# Minibinder against restriction endonuclease subunit S from Enterobacteriaceae

Target sequence: MVPKGWMLLQVSDICKLQNGNSFKPHEWDTKGLPIIRIQNLNGSGNYNYFSGVPQDKWLVEPGQLLFSWAGTKGVSFGPFIWNGPKGVLNQHIYKVFANENVHEHWLYLALLHITQKN

Starting binder: MKIFVPDDFDIHGKGSKKLSKKSLKKLDKLVIKNQKSKDKKKVVEEFKRENPEFKDLLPMIKVN

Structure prediction before any mutation:
Amino acid sequence: MVPKGWMLLQVSDICKLQNGNSFKPHEWDTKGLPIIRIQNLNGSGNYNYFSGVPQDKWLVEPGQLLFSWAGTKGVSFGPFIWNGPKGVLNQHIYKVFANENVHEHWLYLALLHITQKN
Amino acid sequence: MKIFVPDDFDIHGKGSKKLSKKSLKKLDKLVIKNQKSKDKKKVVEEFKRENPEFKDLLPMIKVN
Repeated sequence: MVPKGWMLLQVSDICKLQNGNSFKPHEWDTKGLPIIRIQNLNGSGNYNYFSGVPQDKWLVEPGQLLFSWAGTKGVSFGPFIWNGPKGVLNQHIYKVFANENVHEHWLYLALLHITQKN
Repeated sequence: MKIFVPDDFDIHGKGSKKLSKKSLKKLDKLVIKNQKSKDKKKVVEEFKRENPEFKDLLPMIKVN
């Protein structure tokens, strides 16, 4: 039963999720775009780098809403707003694009709520 | 994955749910504080107590 004043939706009804790319160890470099991994969501400044030609769908700018499906609850599982350098997104982290008239900061808090219910 | 949203939330672009500039500012500050916090649930719960106008906008069971 849905609580009074609320409705139950699929997350896909209010946003779109776009997975990062699988960057293999042989693709890692010391120069290029930082590869944004789960550890970097938690504040690590230690990056591997990608020096090839990135696809636009991998690119992440500061301010991008992200969601990690992997990692430790309360640490690396859940939503993040990227505040690091422009980079390329590693797999298991998703770019999140709120649908029209869905406020991104509200969406961050809504996603945070569902990741804390385990 | 399922998510609760307010039933009057404008997910269809009708415009009836525009947040005021003050409300947006409060949300922005909350998100910045929340992301830096080690106890993210506590930060949201404290915000909701201090700003009761957001109880119906943030995902939780309504208390009325």

All structures and binding effects here are computational predictions, not measurements.

## The binder's strand and flanking contacts

Flag on F4L, F9P and M60L: possible no-op for predicted affinity relative to the starting design, which remains the current lead. On the binder's strand, L4 trades target V2 for W6. In the loop, P9 loses phenylalanine's packing on target V102 and W106, but binder I11 reaches W106, perhaps compensating.

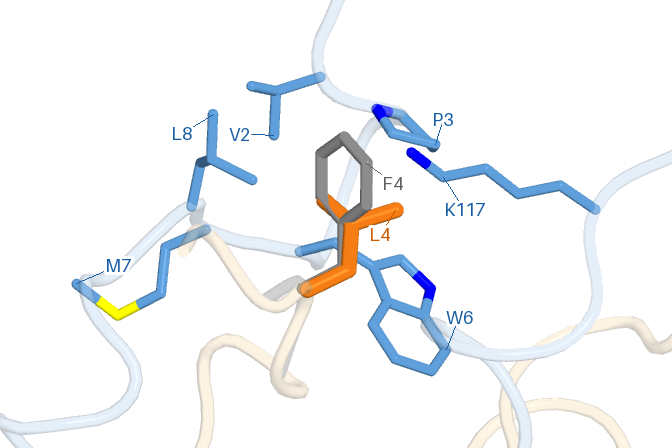
F4L near target V2, P3, W6 and L8, with the old side chain gray, the new one orange and target residues blue. Only one of the repeated predictions is pictured each time, with dashes for its possible hydrogen bonds; the text follows the consensus of the predictions, so the two can differ.

Note: K2V with D28T is expected to weaken the complex. Binder K2 lies against target L8 and Q10, while helix residue D28 hydrogen-bonds to target H105. Shorter, branched side chains may not reach these partners, but the candidate cannot be placed reliably.

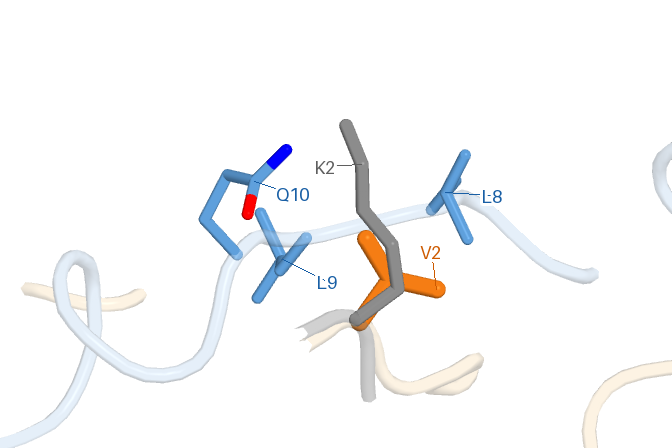
K2V beside target L8, L9 and Q10.

The predicted effect of V5W and G13D is that binding gets weaker. Binder V5 nestles against target M7, L9 and W106, and the G13 backbone hydrogen-bonds to target N101. Tryptophan could crowd the strand and aspartate restrict the loop, though no dependable model emerges to check.

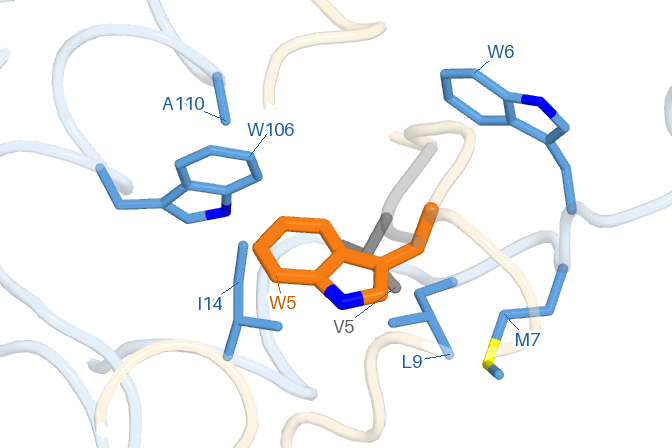
V5W among target M7, L9 and W106.

Against the current lead, P6L with L58R likely loses heavily on predicted binding. Binder P6 rests on target W6, and L58 on target L109. Losing proline's rigidity or putting charge on a hydrophobic patch could be responsible; the binder's position becomes uncertain.

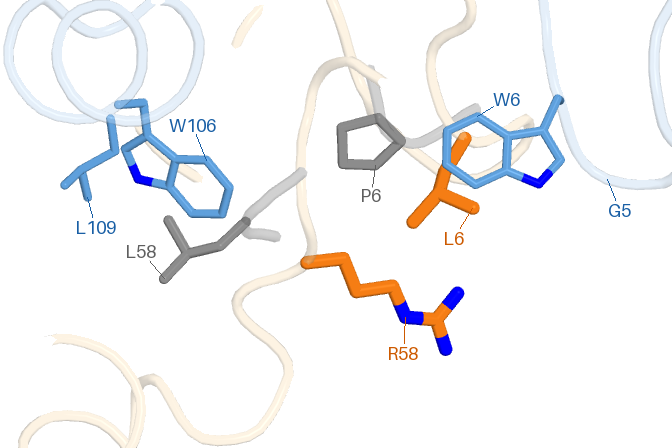
P6L and L58R near target W6 and L109.

Flag on F54A and M60L: possibly no change in predicted affinity. Binder position 54 has no lasting target contact either way, while position 60 moves from target H113 to L109. Exchanging nonpolar contacts seems tolerated, and the lead stays.

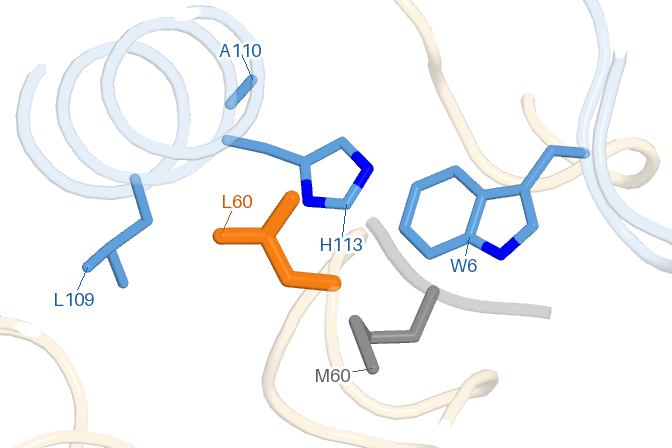
M60L near target L109 and H113.

Note: F4L with L27I is expected to strengthen the complex. Binder L4 gives up target V2 but adds W6 and H113. In the first helix, I27 settles against target H105 and W106, where leucine only grazed the surface. Since F4L appeared in an earlier tie, I27 plausibly helps, though neither change is tested alone. This candidate becomes the current lead.

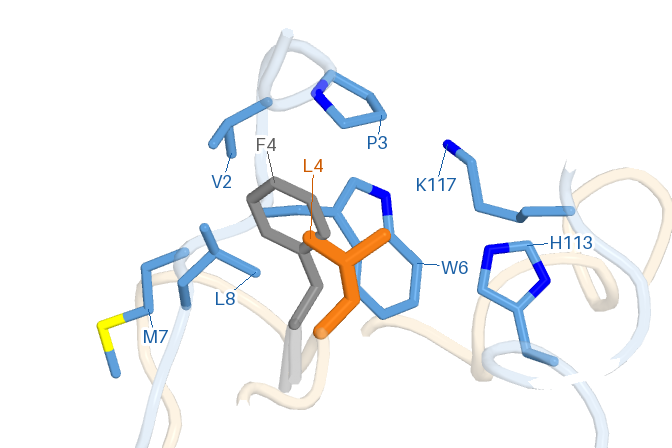
F4L near target P3, W6, L8 and H113.

The predicted effect of L4F, L19F and I27A is that binding weakens. Binder F4 regains target V2 but loses H113, and F19 leans on W106. A27 makes only faint contact, and binder I3 slips from target I14, A110 and L111. The added aromatics apparently cannot offset the lost packing.

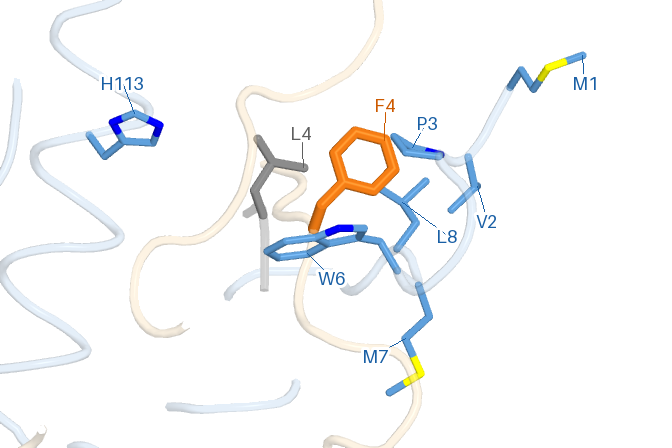
L4F near target V2, P3, W6 and L8.

## The binder's helices and C-terminal loop

Against the current lead, G15W, Q35I and L58N likely lose on predicted binding. The binder's new W15 reaches target W106, N58 hydrogen-bonds to H113, and I35 retains glutamine's contacts with I81 and Y108. However, binder I3 leaves target A110 and L111, which may outweigh those gains.

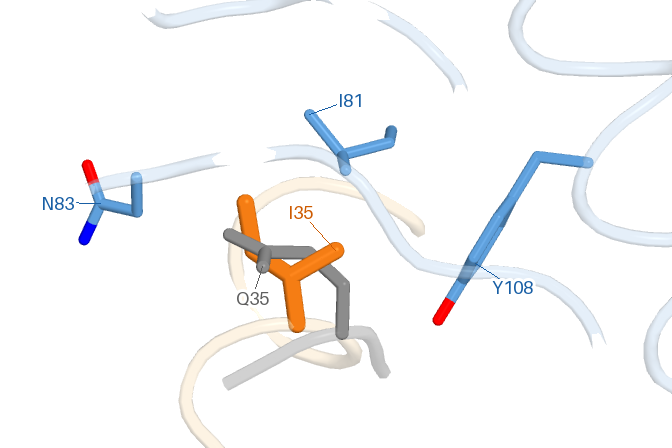
Q35I beside target I81 and Y108.

Flag on H12N and K40Y: predicted affinity possibly stays the same. Binder position 12 skims target N101 either way. Y40 loses lysine's contact with target L112, and binder N34 releases target Y108. These contacts look dispensable, and the lead is unchanged.

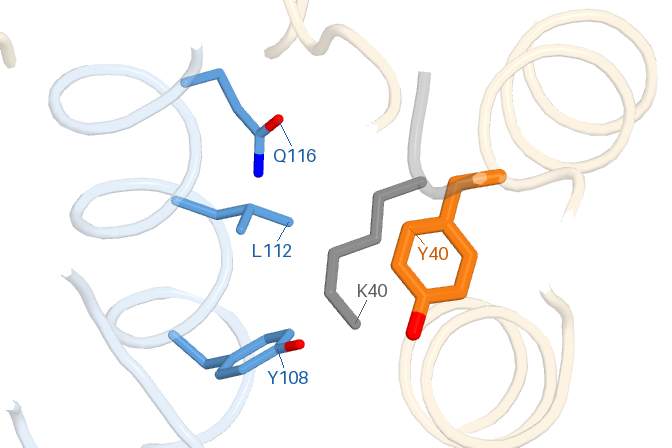
K40Y near target Y108, L112 and Q116.

Note: F9P, D10S and M60L are expected to weaken the complex. In this lead, binder F9 covers target L9, I14 and W106, and M60 covers W6, W106, L109 and A110. Their replacements lose nearly all of this, while S10 remains peripheral. Having more packing to lose may explain why F9P and M60L were tolerated earlier but not here.

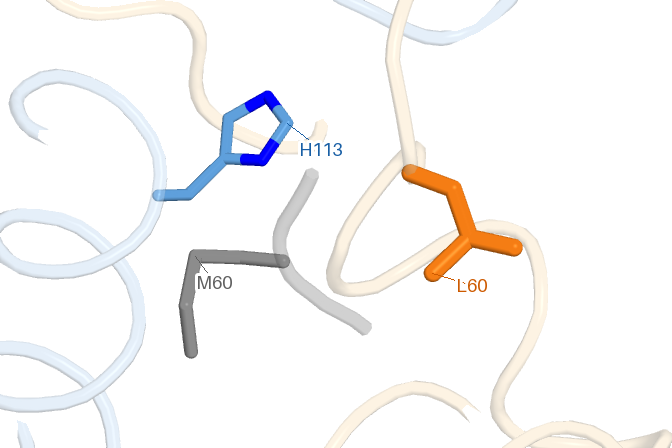
M60L near target H113, with the old binder laid onto the new pose.

The expected effect of I3V and M60I is that binding gets neither stronger nor weaker. Binder V3 keeps isoleucine's backbone pairing and its packing, except with target L111. I60 shifts toward target L112 and H113 while retaining L109. These conservative hydrophobic changes seem tolerable, but are not kept.

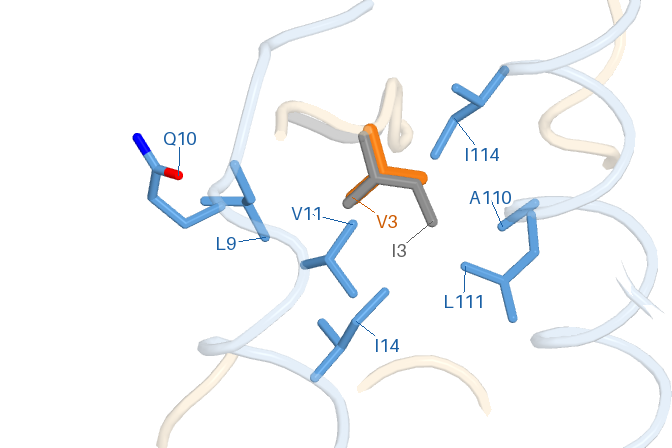
I3V among target L9, V11, I14 and L111.

Against the current lead, D28E, L58D and P59S likely lose badly on modelled binding. Binder D28 hydrogen-bonds to target H103 and H105, P59 rests against W6 and H113, and L58 has no stable contact. Glutamate may overshoot the histidines and serine loosen the loop, but the predicted arrangement is too uncertain to tell.

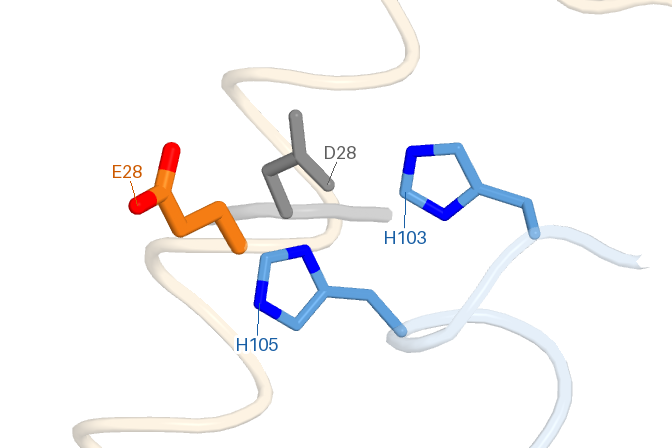
D28E beside target H103 and H105.

Flag on L30F, L57I and I61K: possible large gain in predicted affinity. Binder F30 keeps leucine's contact with target L109, now with a broader side chain. The I57 backbone gains a hydrogen bond to target W106, while K61 only brushes H113. Elsewhere, binder D10 bonds through its backbone to target N101, and binder L19 and I32 meet target W106 and H105, respectively. Better overall seating may explain the gain. This candidate becomes the current lead.

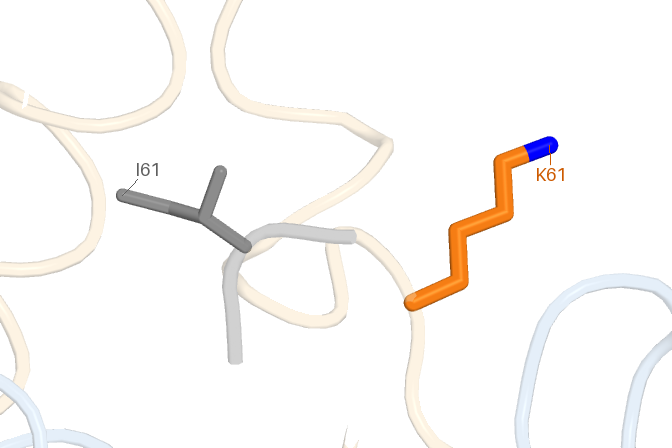
I61K, with the old binder laid onto the new pose and no target residue close enough to draw.

## The binder's N-terminus and the loop after the strand

Note: M1I with L24I is expected to weaken the complex greatly. Binder I1 loses methionine's backbone bond to target Q10 and trades I114 for F77, while I24 draws away from H103. Binder I3 also leaves target I14, A110 and L111. Branching near the backbone may fit poorly at either changed site.

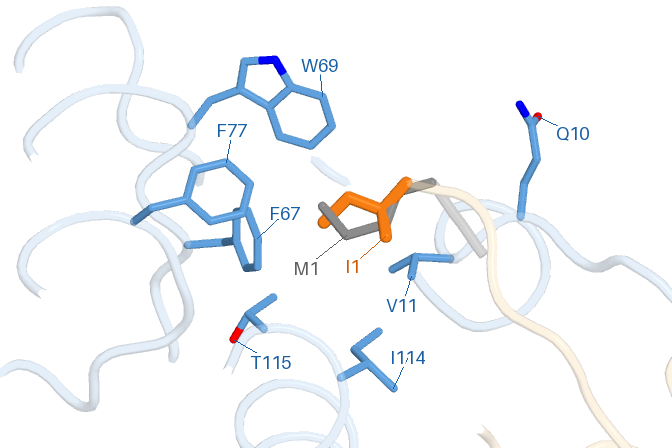
M1I among target Q10, V11, F67, W69 and I114.

The predicted effect of D7K and K48L is that binding gets weaker. Binder K7 preserves aspartate's contacts with target G5 and W6, and L48 gains packing on H113. These local contacts do not explain the loss, but binder M1 loses target Q10 and F67, suggesting a disturbed strand.

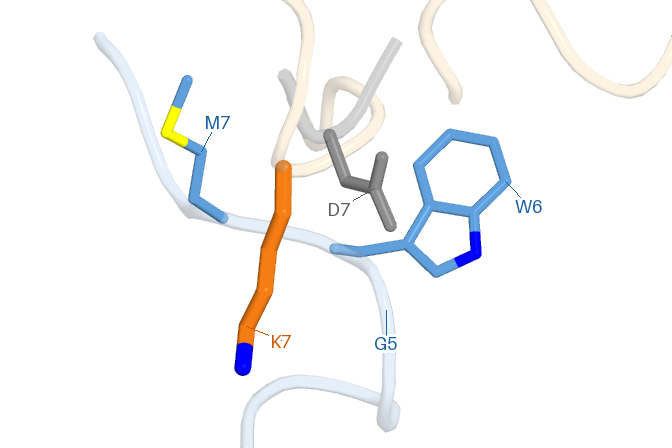
D7K beside target G5, W6 and M7.

Against the current lead, I3A with I57K likely loses on predicted binding by a wide margin. Binder A3 still pairs with the backbone of target L9, but of isoleucine's hydrophobic partners it retains only I114. K57 loses the backbone bond to target W106. Alanine probably leaves the pocket underfilled, although either change could contribute.

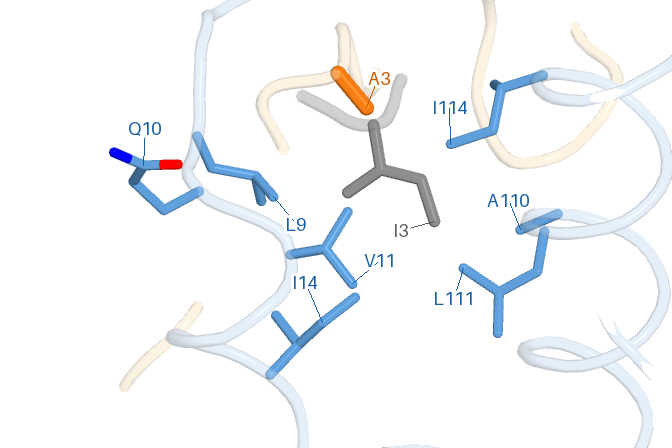
I3A among target L9, V11, I14, A110 and I114.

Flag on D7Y and K62M: possible large loss of predicted affinity. Binder Y7 keeps the contacts with target G5 and W6, and the previously peripheral position 62 now meets target M1 and L8. Yet binder M1 loses target F67, and binder I3 loses I14 and A110. Again, contacts at the edge seem to come at the strand's expense.

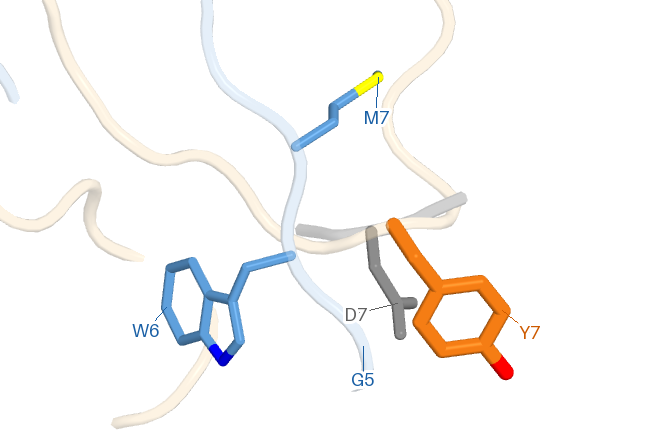
D7Y beside target G5, W6 and M7.

Note: I3V, D10G and M60I are expected to weaken the complex. Binder V3 loses packing on target L9, L111 and I114, and I60 adds little. With G10, the backbone bonds from binder positions 10 and 11 to target N101 disappear. I3V and M60I tied on an earlier lead, so a looser glycine loop is a plausible cause.

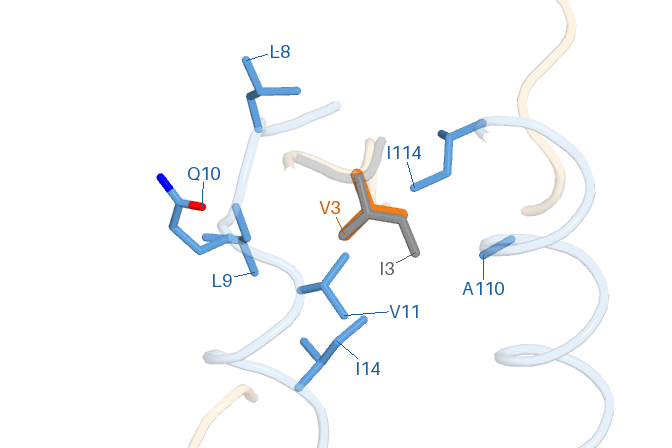
I3V among target V11, I14 and A110.

The predicted effect of I11L, G15N and D28E is that binding gets much weaker. Binder I11 touches target L9 and bonds through its backbone to N101, which G15 only grazes. D28 again supplies the bonds to target H103 and H105. The candidate has no trustworthy placement, like every other that replaces D28, though that position is never changed alone.

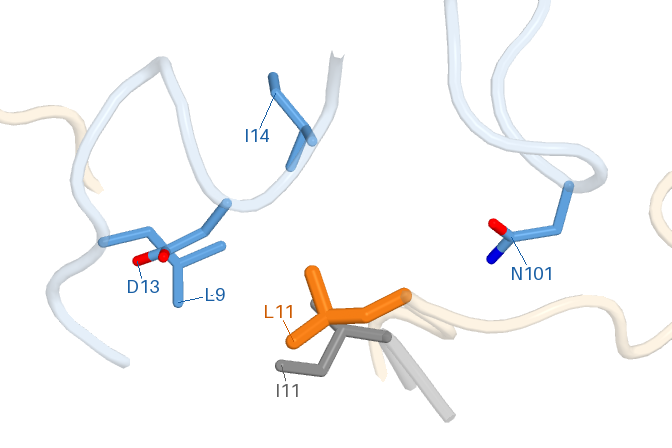
I11L near target L9, I14 and N101.

## The whole interface

The best design carries F4L, L27I, L30F, L57I and I61K. It has a confidently modelled interface and is predicted to bind far better than the start.

Final binder: MKILVPDDFDIHGKGSKKLSKKSLKKIDKFVIKNQKSKDKKKVVEEFKRENPEFKDILPMKKVN

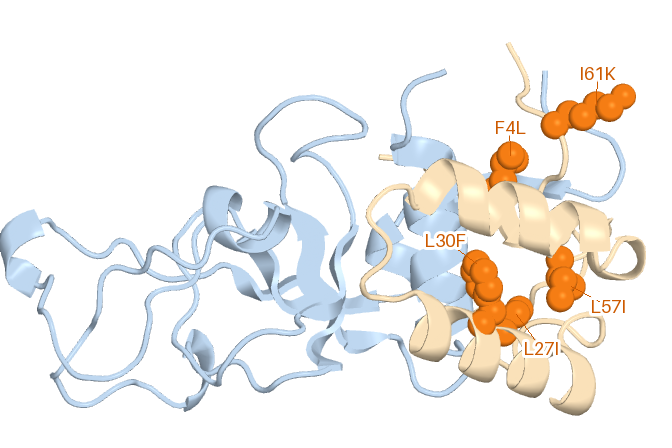
The final complex, with the target pale blue, the binder pale orange and side chains that differ from the start as orange spheres.

The predictions favor a binder whose N-terminal stretch pairs with the backbone of target G5, M7, L9 and V11. Binder M1 supplies a flexible hydrophobic side chain for target V11, F67, W69 and I114. I3 fills the neighboring pocket, where valine is only sometimes tolerated. L4, V5 and P6 provide compact nonpolar cover along target W6 to L9, and the following loop offers backbone hydrogen bonds to target N101.

Along the target's helix, the models favor hydrophobic binder residues I27, F30 and V31 against the H105 to L109 surface, and the short acidic D28 beside target H103 and H105. The binder's I57 backbone bonds to target W106, with L58 and P59 adding nonpolar contacts nearby.

Most evidence comes from combined changes, but it argues against alanine at binder positions 3 or 27, tryptophan at 5, charge at 57 or 58, and replacing D7, D10 or D28. Above all, the predictions disfavor extra peripheral contacts that pull binder M1 and I3 away from their hydrophobic partners.